Q: The target is the bifunctional F420 biosynthesis protein FbiB, or possibly one domain of it: MTDSKKIIENETVRTILTRRSVRQYTADSLSDDEILTLMECARFAPSGLNNQPWRYILIQNAETKQQLSGLTHYAEIVKTAPLLIAGFLDISASYHREKDIAALGAGFENILLAAHSMNLGAVWLGEILKNKDQVSEILATPDSYELMAVIAVGRLEKQEAVSGNERTDRKNLDEIIFWEKYSDK

The starting design is a 70-residue minibinder: GDDDDDDADAAELLAAQRVFRQAAAEGRDVLDPTAEAGLRRLMQSHNPNIRDIAERLYAIVLKQKRRRQQ

This is the structural model for those sequences.
């Protein structure tokens, strides 16, 4: 691409490009409207046959967060987030595992983008999947539910304005995009 | 042809999946011999995605049986 090209800007594009993982939150609860909005955005993710294979458990109870925190290196995030969203693949609604897991990923990203657009912070926790069976036991899920992620969501601490939102650790576009066929140049 | 076989297999998988969803809604194990037999047949399906899902559901049945026998 030429050096003179610029990214087209609109509210949606800006939200996507400025979203960051946020791991520190105030102690304030989310409102019911905020939680509903996050889950409505998750509900509108695409799925291959509209099979909607995602199931979510919303966690605000401190005792439950404490139990879950023992299952991950990110214990502090899990304990301090006012809301945890545990996302599961329901194998009893699955038609194609790879496509269904991708659909859950789309739902998770919708949650992250919605949170950012509402001035909330969120992070996708994947390391806890090493203990997915124990998470399922704590949360009493049906045996057909397979944990795919935990999203932590909270209210942003008062910090500098979005001065640190740009990321410089992203690979250049020419490292991830190849026109027509793969080329190493 | 193979498409007709896939349609029948998909319908049978959906039927077994409904049994799993019902059991989950009622907080119980899957205790339906017809669904179990169907899953065993579907593990031989010509459709690899149906085989994979059937195998995973059947593993749940076996896990539930082992828990009940201990």
């Amino acid at each position: 691409m030429t050096d003179s090209k610029k990214i087209i800007e609109n509210e949606t594009v800006r939200t996507i490009l400025t979203r960051r993982s946020v791991r520190q939150y105030t102690a304030d609860s989310l409102s019911d409207d905020e939680i509903l909005t996050l889950m409505e955005c998750a509900r509108f993710a695409p799925s291959g046959l509209n099979n909607q294979p995602w199931r979510y458990i919303l966690i605000q109870n401190a005792e439950t967060k404490q139990q879950l925190s023992g299952l991950t290196h990110y214990a502090e995030i899990v304990k301090t987030a006012p809301l945890l969203i545990a996302g599961f693949l329901d194998i009893s609604a699955s038609y194609h595992r790879e496509k269904d897991i991708a659909a859950l990923g789309a739902g998770f990203e919708n949650i992250l983008l919605a949170a950012h657009s509402m001035n909330l912070g969120a992070v996708w926790l994947g390391e806890i999947l090493k203990n997915k069976d124990q998470v399922s036991e704590i949360l009493a899920t049906p045996d057909s539910y397979e944990l795919m992620a935990v999203i932590a969501v909270g209210r942003l601490e008062k910090q500098e304005a979005v001065s640190g939102n740009e990321r410089t650790d992203r690979k250049n576009l020419d490292e991830i995009i190849f026109w027509e066929k793969y080329s190493d140049k | 042809g193979d498409d007709d076989d896939d349609d029948a297999d998909a319908a049978e998988l959906l039927a077994a999946q409904r049994v799993f969803r019902q059991a989950a809604a009622e907080g119980r194990d899957v205790l339906d011999p017809t669904a179990e037999a169907g899953l065993r047949r579907l593990m031989q399906s010509h459709n690899p995605n149906i085989r994979d899902i059937a195998e995973r559901l059947y593993a749940i049945v076996l896990k539930q049986k082992r828990r009940r026998q201990q």

How does it sit on the target?

A: Its first and third helices meet a site made mostly of loops. From helix 1, Q17 and R21 hydrogen-bond to the target's backbone around S92, and A24 rests on target P142. Along helix 3, N49, I53, R56 and L57 cover the target stretch from I91 to R97, while I60, Q64 and R67 gather around target D143. Like charges lie close in two places: binder D29 by target D143, and binder R56 by target R97. All structures and changes in binding here are predictions, not measurements.

Q: What does F20→W do in the binder's first helix?

A: The mutant ranks lower than the starting design, which remains the incumbent. F20 only grazes target S92, yet with tryptophan the model cannot place the binder reliably. The larger ring may be hard to accommodate, though so faint a contact explains little.

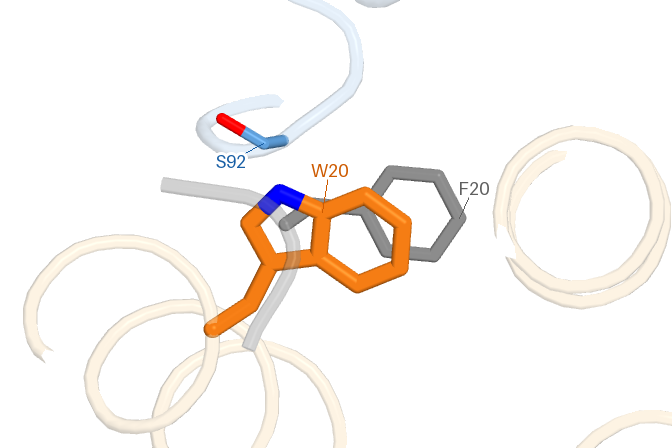
F20→W beside target S92, with the old side chain in gray, the new one in orange and target residues in blue. Throughout, dashed lines are the polar contacts of just the one model drawn; the text goes by what most predictions agree on, which may be fewer bonds.

Q: What about F20→Y with L57→V and Q64→P?

A: This mutant comes out behind in the prediction. It has no dependable pose to compare with the incumbent, where L57 lies against target I91 and Q64 hydrogen-bonds to target D143. Valine has less reach, and proline both removes the side-chain amide and tends to disrupt helices. Either could matter, as could the tyrosine's added hydroxyl.

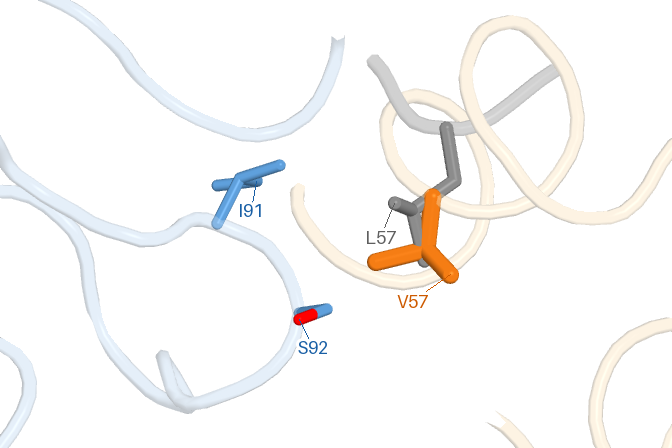
L57→V with target I91 and S92.

Q: How does Q17→F fare by itself?

A: It is predicted to impair binding severely. The binder's glutamine hydrogen-bonds to the backbone of target I91 and S94 while resting against S92. Phenylalanine's side chain cannot make those bonds, and the mutant's placement is uncertain. The likely lesson is that this exposed backbone needs a polar partner.

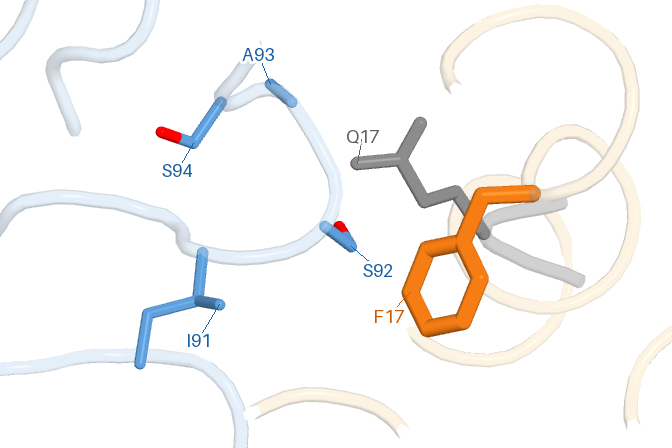
Q17→F with target I91, S92, A93 and S94.

Q: Suppose helix 3 takes R56→H, L57→K and R67→P.

A: The modelled interface deteriorates sharply, and no clear binding arrangement emerges. Histidine might ease repulsion from target R97, but lysine brings a charge to where leucine meets the nonpolar target I91. Proline also gives up the salt bridge to target D143. Their separate effects cannot be told apart.

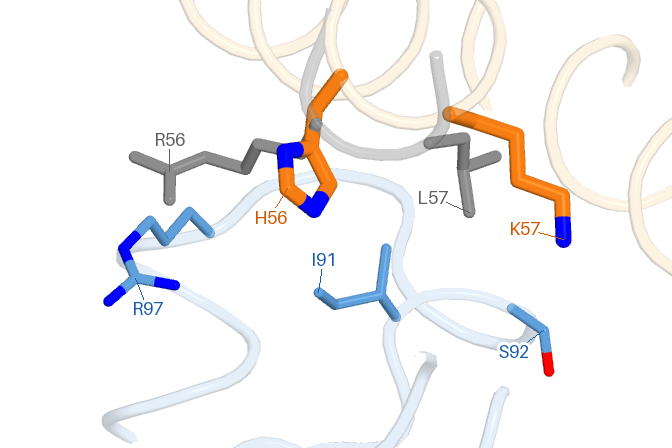
R56→H and L57→K with target I91, S92 and R97.

Q: And R21→D, A24→M and I60→M?

A: That combination ranks far lower. In the incumbent, R21 hydrogen-bonds to the backbone of target S92, A24 touches target P142, and I60 lies on target D143 and S144. Aspartate cannot donate a hydrogen bond as arginine does, and the methionines may fit poorly, but without a trustworthy pose this is conjecture.

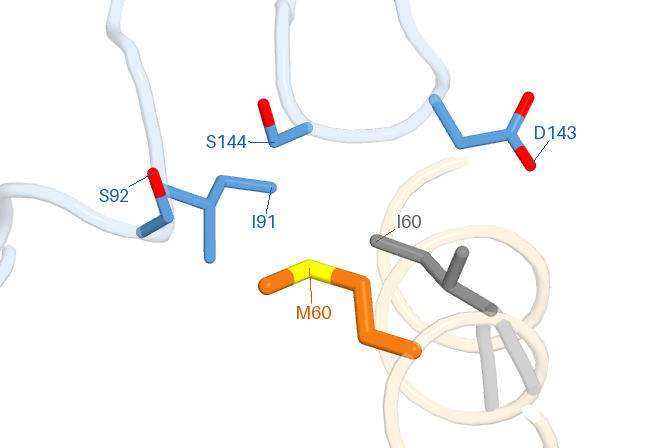
I60→M with target I91, S92, D143 and S144.

Q: What happens with Q17→S, F20→S and I53→Y?

A: The mutant is much less likely to bind, by the model, and its position is unresolved. Serine at 17 is probably too short for glutamine's bonds to the target backbone, and serine at 20 removes a ring that may support the binder's fold. Tyrosine may crowd the spot where I53 meets target S94 and Y95.

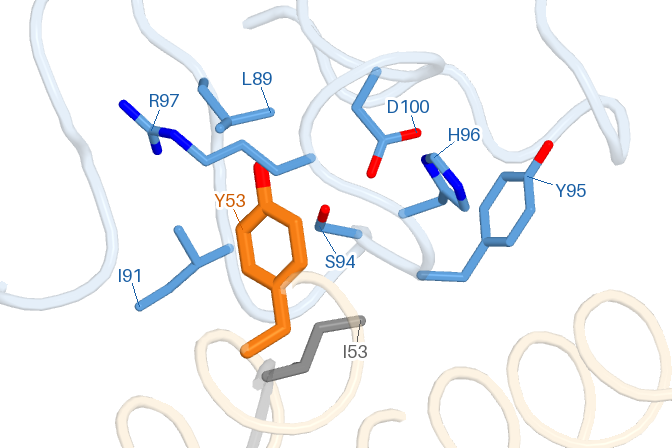
I53→Y amid target residues including I91, S94, Y95, H96 and R97.

Q: What does I53→E do alone?

A: It falls far behind in the prediction. The binder's isoleucine lays a branched hydrocarbon against target S94 and Y95, whereas glutamate yields no convincing complex. A plausible reason is the cost of stripping water from a charged group to put it there.

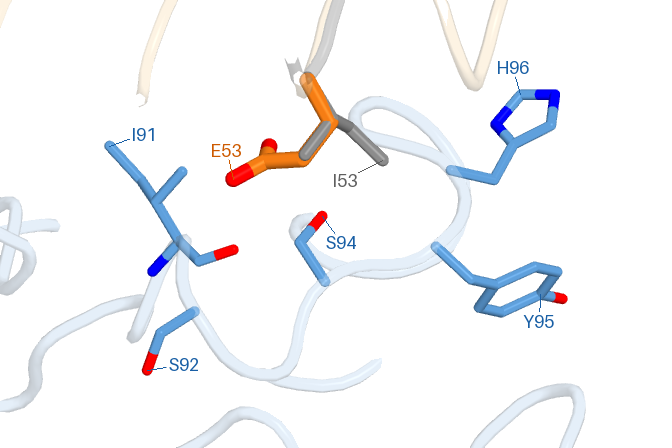
I53→E laid onto the earlier design's pose, with target I91, S92, S94, Y95 and H96.

Q: How about Q17→E, I60→R and R67→S?

A: Together they are predicted to impair binding greatly, leaving the pose in doubt. Glutamate has glutamine's shape but lacks its donor group for bonding to the target backbone. Serine forfeits the salt bridge to target D143. Arginine at 60 could in principle pair with that aspartate, but nothing shows that it does.

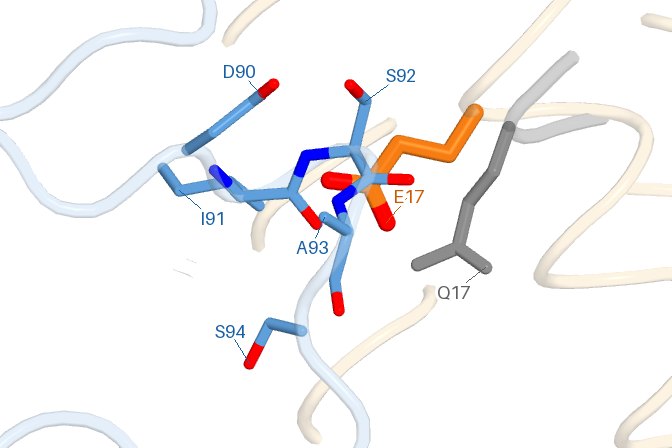
Q17→E laid onto the earlier design's pose, with target D90, I91, S92, A93 and S94.

Q: Where does I53→V land?

A: It ranks lower, though less drastically than the glutamate mutant, so the starting design is still the incumbent. Valine is nonpolar and branched like isoleucine but has one carbon fewer, and the model no longer settles on a pose. That suggests the contact with target S94 and Y95 depends on size as well as hydrophobicity.

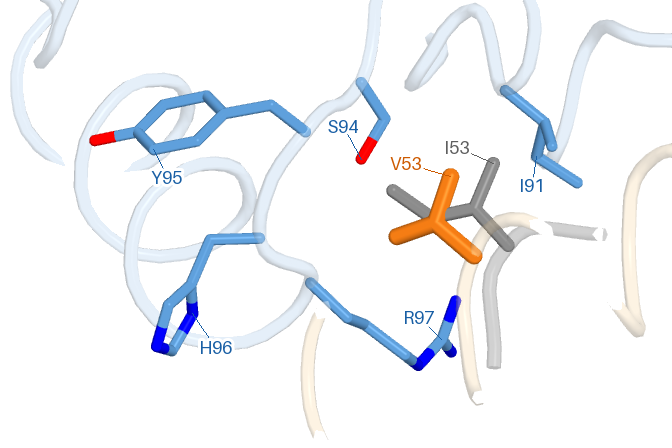
I53→V with target I91, S94, Y95, H96 and R97.

Q: What about L31→E, in the binder loop after helix 1?

A: This mutant comes out ahead in the prediction and becomes the incumbent. Neither leucine nor glutamate keeps contact with the target, so contacts do not explain the gain. A charged side chain may simply suit this loop better if it faces water.

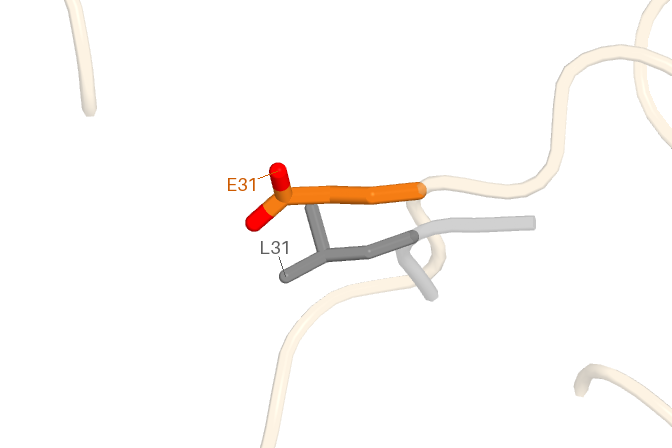
L31→E, with no target residue close enough to be drawn.

Q: With E31 in place, what do G1→S, A10→K and G38→S do?

A: They are predicted to improve binding, and all three carry forward. They sit at the binder's N-terminus, in helix 1 and in helix 2 respectively, with no lasting target contact before or after. Replacing a flexible glycine might steady helix 2, but no single mutation can take the credit.

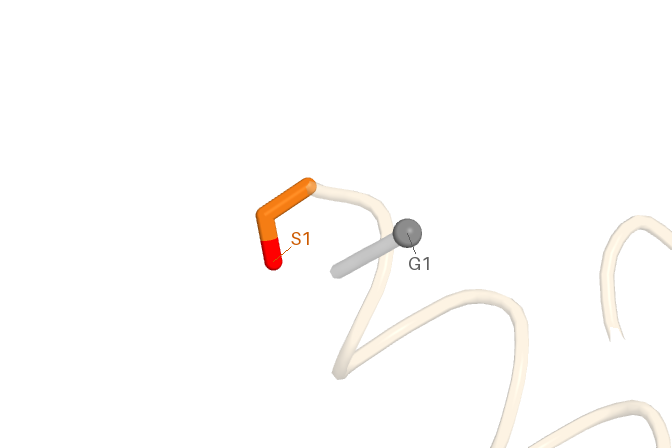
G1→S, with the old binder laid onto the new pose and no target residue near enough to show.

Q: What comes of adding R21→L, I60→F and K63→I?

A: The modelled interface deteriorates greatly against the new incumbent, with no reliable placement. Leucine cannot replace R21's hydrogen bond to the backbone of target S92. Phenylalanine may be too bulky against target D143 and S144, and isoleucine removes a positive charge that just brushes D143. This polar patch may be a poor match for so much hydrocarbon.

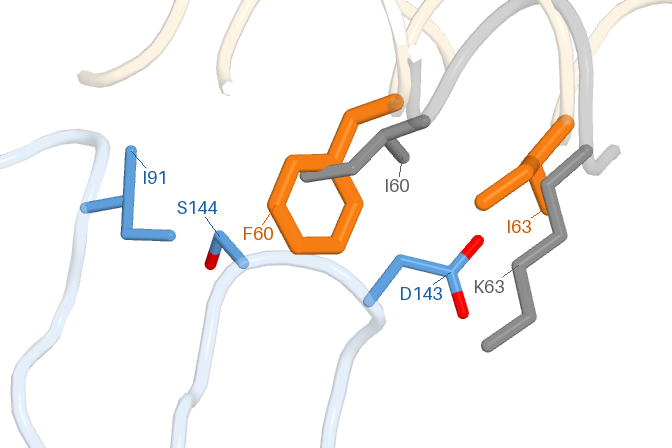
I60→F and K63→I with target I91, D143 and S144.

Q: And R21→Q, N49→G and I53→K?

A: By the model, this mutant is far less likely to bind. The incumbent's N49 rests on target H96 and hydrogen-bonds to it, and glycine has no side chain to offer. Lysine puts a charge at the contact with target S94 and Y95, while glutamine shortens the reach toward target S92. The new pose is too uncertain to show which matters most.

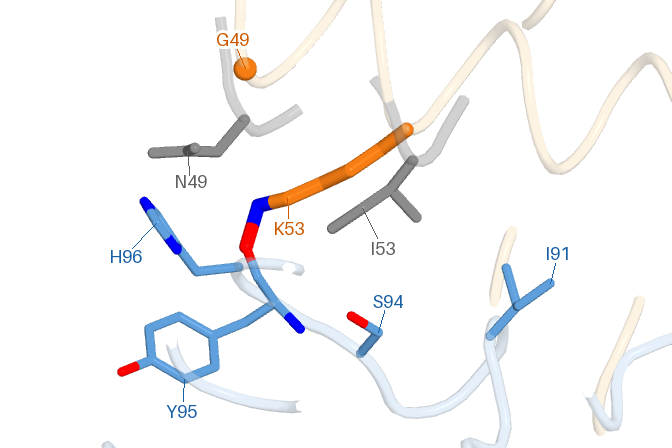
I53→K and N49→G with target I91, S94, Y95 and H96.

Q: How do I53→N, I60→L and R67→E compare?

A: They come out far behind in the prediction, without a well-defined complex. Asparagine makes binder position 53 polar, and leucine changes the shape presented to target D143 and S144. Glutamate turns the salt-bridge partner of D143 into a like charge, which would be expected to repel it.

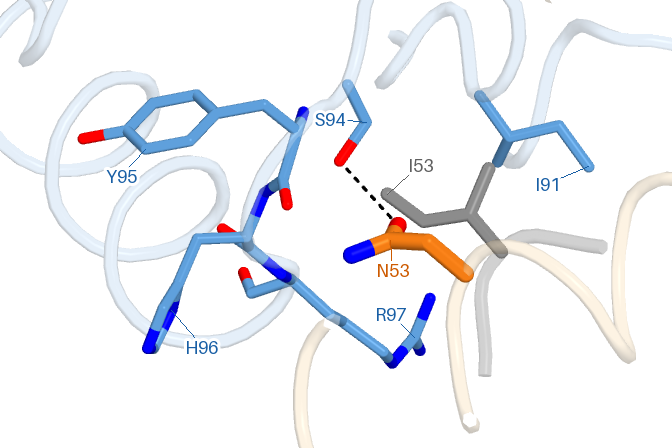
I53→N with target I91, S94, Y95, H96 and R97.

Q: What about Q17→N, R21→Q and I53→S?

A: The mutant ranks far lower, although it does have a pose to inspect. N17 hydrogen-bonds to the target backbone at S92 and S94 instead of I91 and S94, and Q21 keeps the bond to target S92. S53 trades isoleucine's packing for a hydrogen bond to the backbone of target Y95. Binder L57 also gains contact with target S92, and binder K63 forms a salt bridge with target D143. The new contacts apparently cannot make up for the lost packing or the shifted bonds.

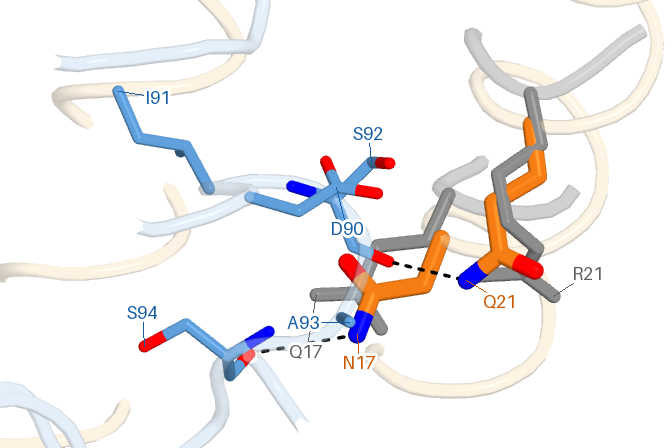
Q17→N and R21→Q with target D90, I91, S92, A93 and S94.

Q: What do D6→L, A8→R and A25→E do in helix 1?

A: They make the design more likely to bind, by the model, and it becomes the incumbent. None of these binder positions holds a target contact before or after. An effect on helix stability or charge distribution is possible, but the contacts offer no explanation.

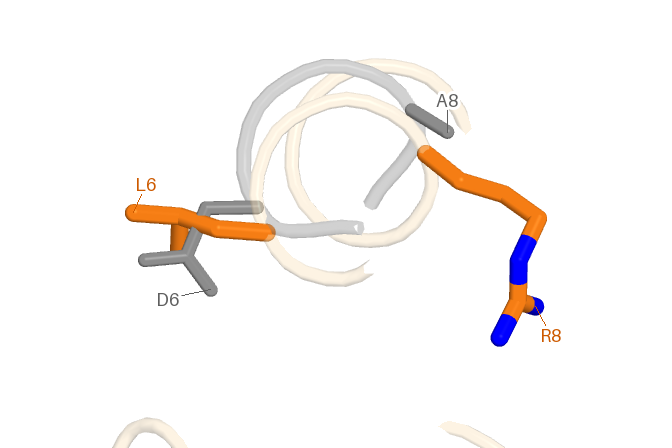
D6→L and A8→R, with no target residue within drawing range.

Q: Which design is best overall?

A: The one carrying G1→S, D6→L, A8→R, A10→K, A25→E, L31→E and G38→S. It ranks far higher than the start, and its interface is predicted with confidence. The original contacts remain, while binder R21 now also rests against target S92 and binder N49 hydrogen-bonds to target H96.

Its sequence is: SDDDDLDRDKAELLAAQRVFRQAAEEGRDVEDPTAEASLRRLMQSHNPNIRDIAERLYAIVLKQKRRRQQ

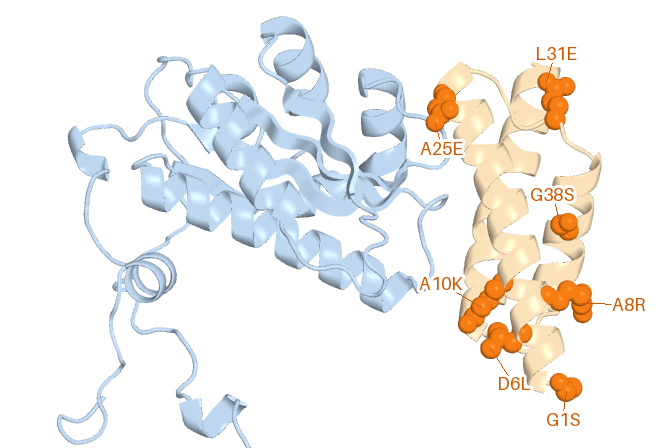
The whole final complex, with the target in pale blue, the binder in pale orange and side chains that differ from the start as orange spheres.

Q: So what does this target want from a binder?

A: The predictions favor glutamine at binder position 17, bonding to the backbone of target I91 and S94, and isoleucine at 53, fitted against target S94 and Y95. Single mutations support both choices, and also favor phenylalanine over tryptophan at 20.

Support for the rest comes from contacts and combined mutations, so it is less certain. The favored binder keeps hydrogen-bonding R21 and N49 for target S92 and H96, small A24 for target P142, and nonpolar L57 for target I91. Around target D143, it uses I60 for packing, Q64 for a hydrogen bond and R67 for a salt bridge.

The predictions argue against an aromatic ring at 17 and a charged or smaller residue at 53. More tentatively, they discourage proline in helix 3 and an acid facing target D143. Every predicted gain comes from positions without steady target contact, which favors preserving this binding face and varying the scaffold around it.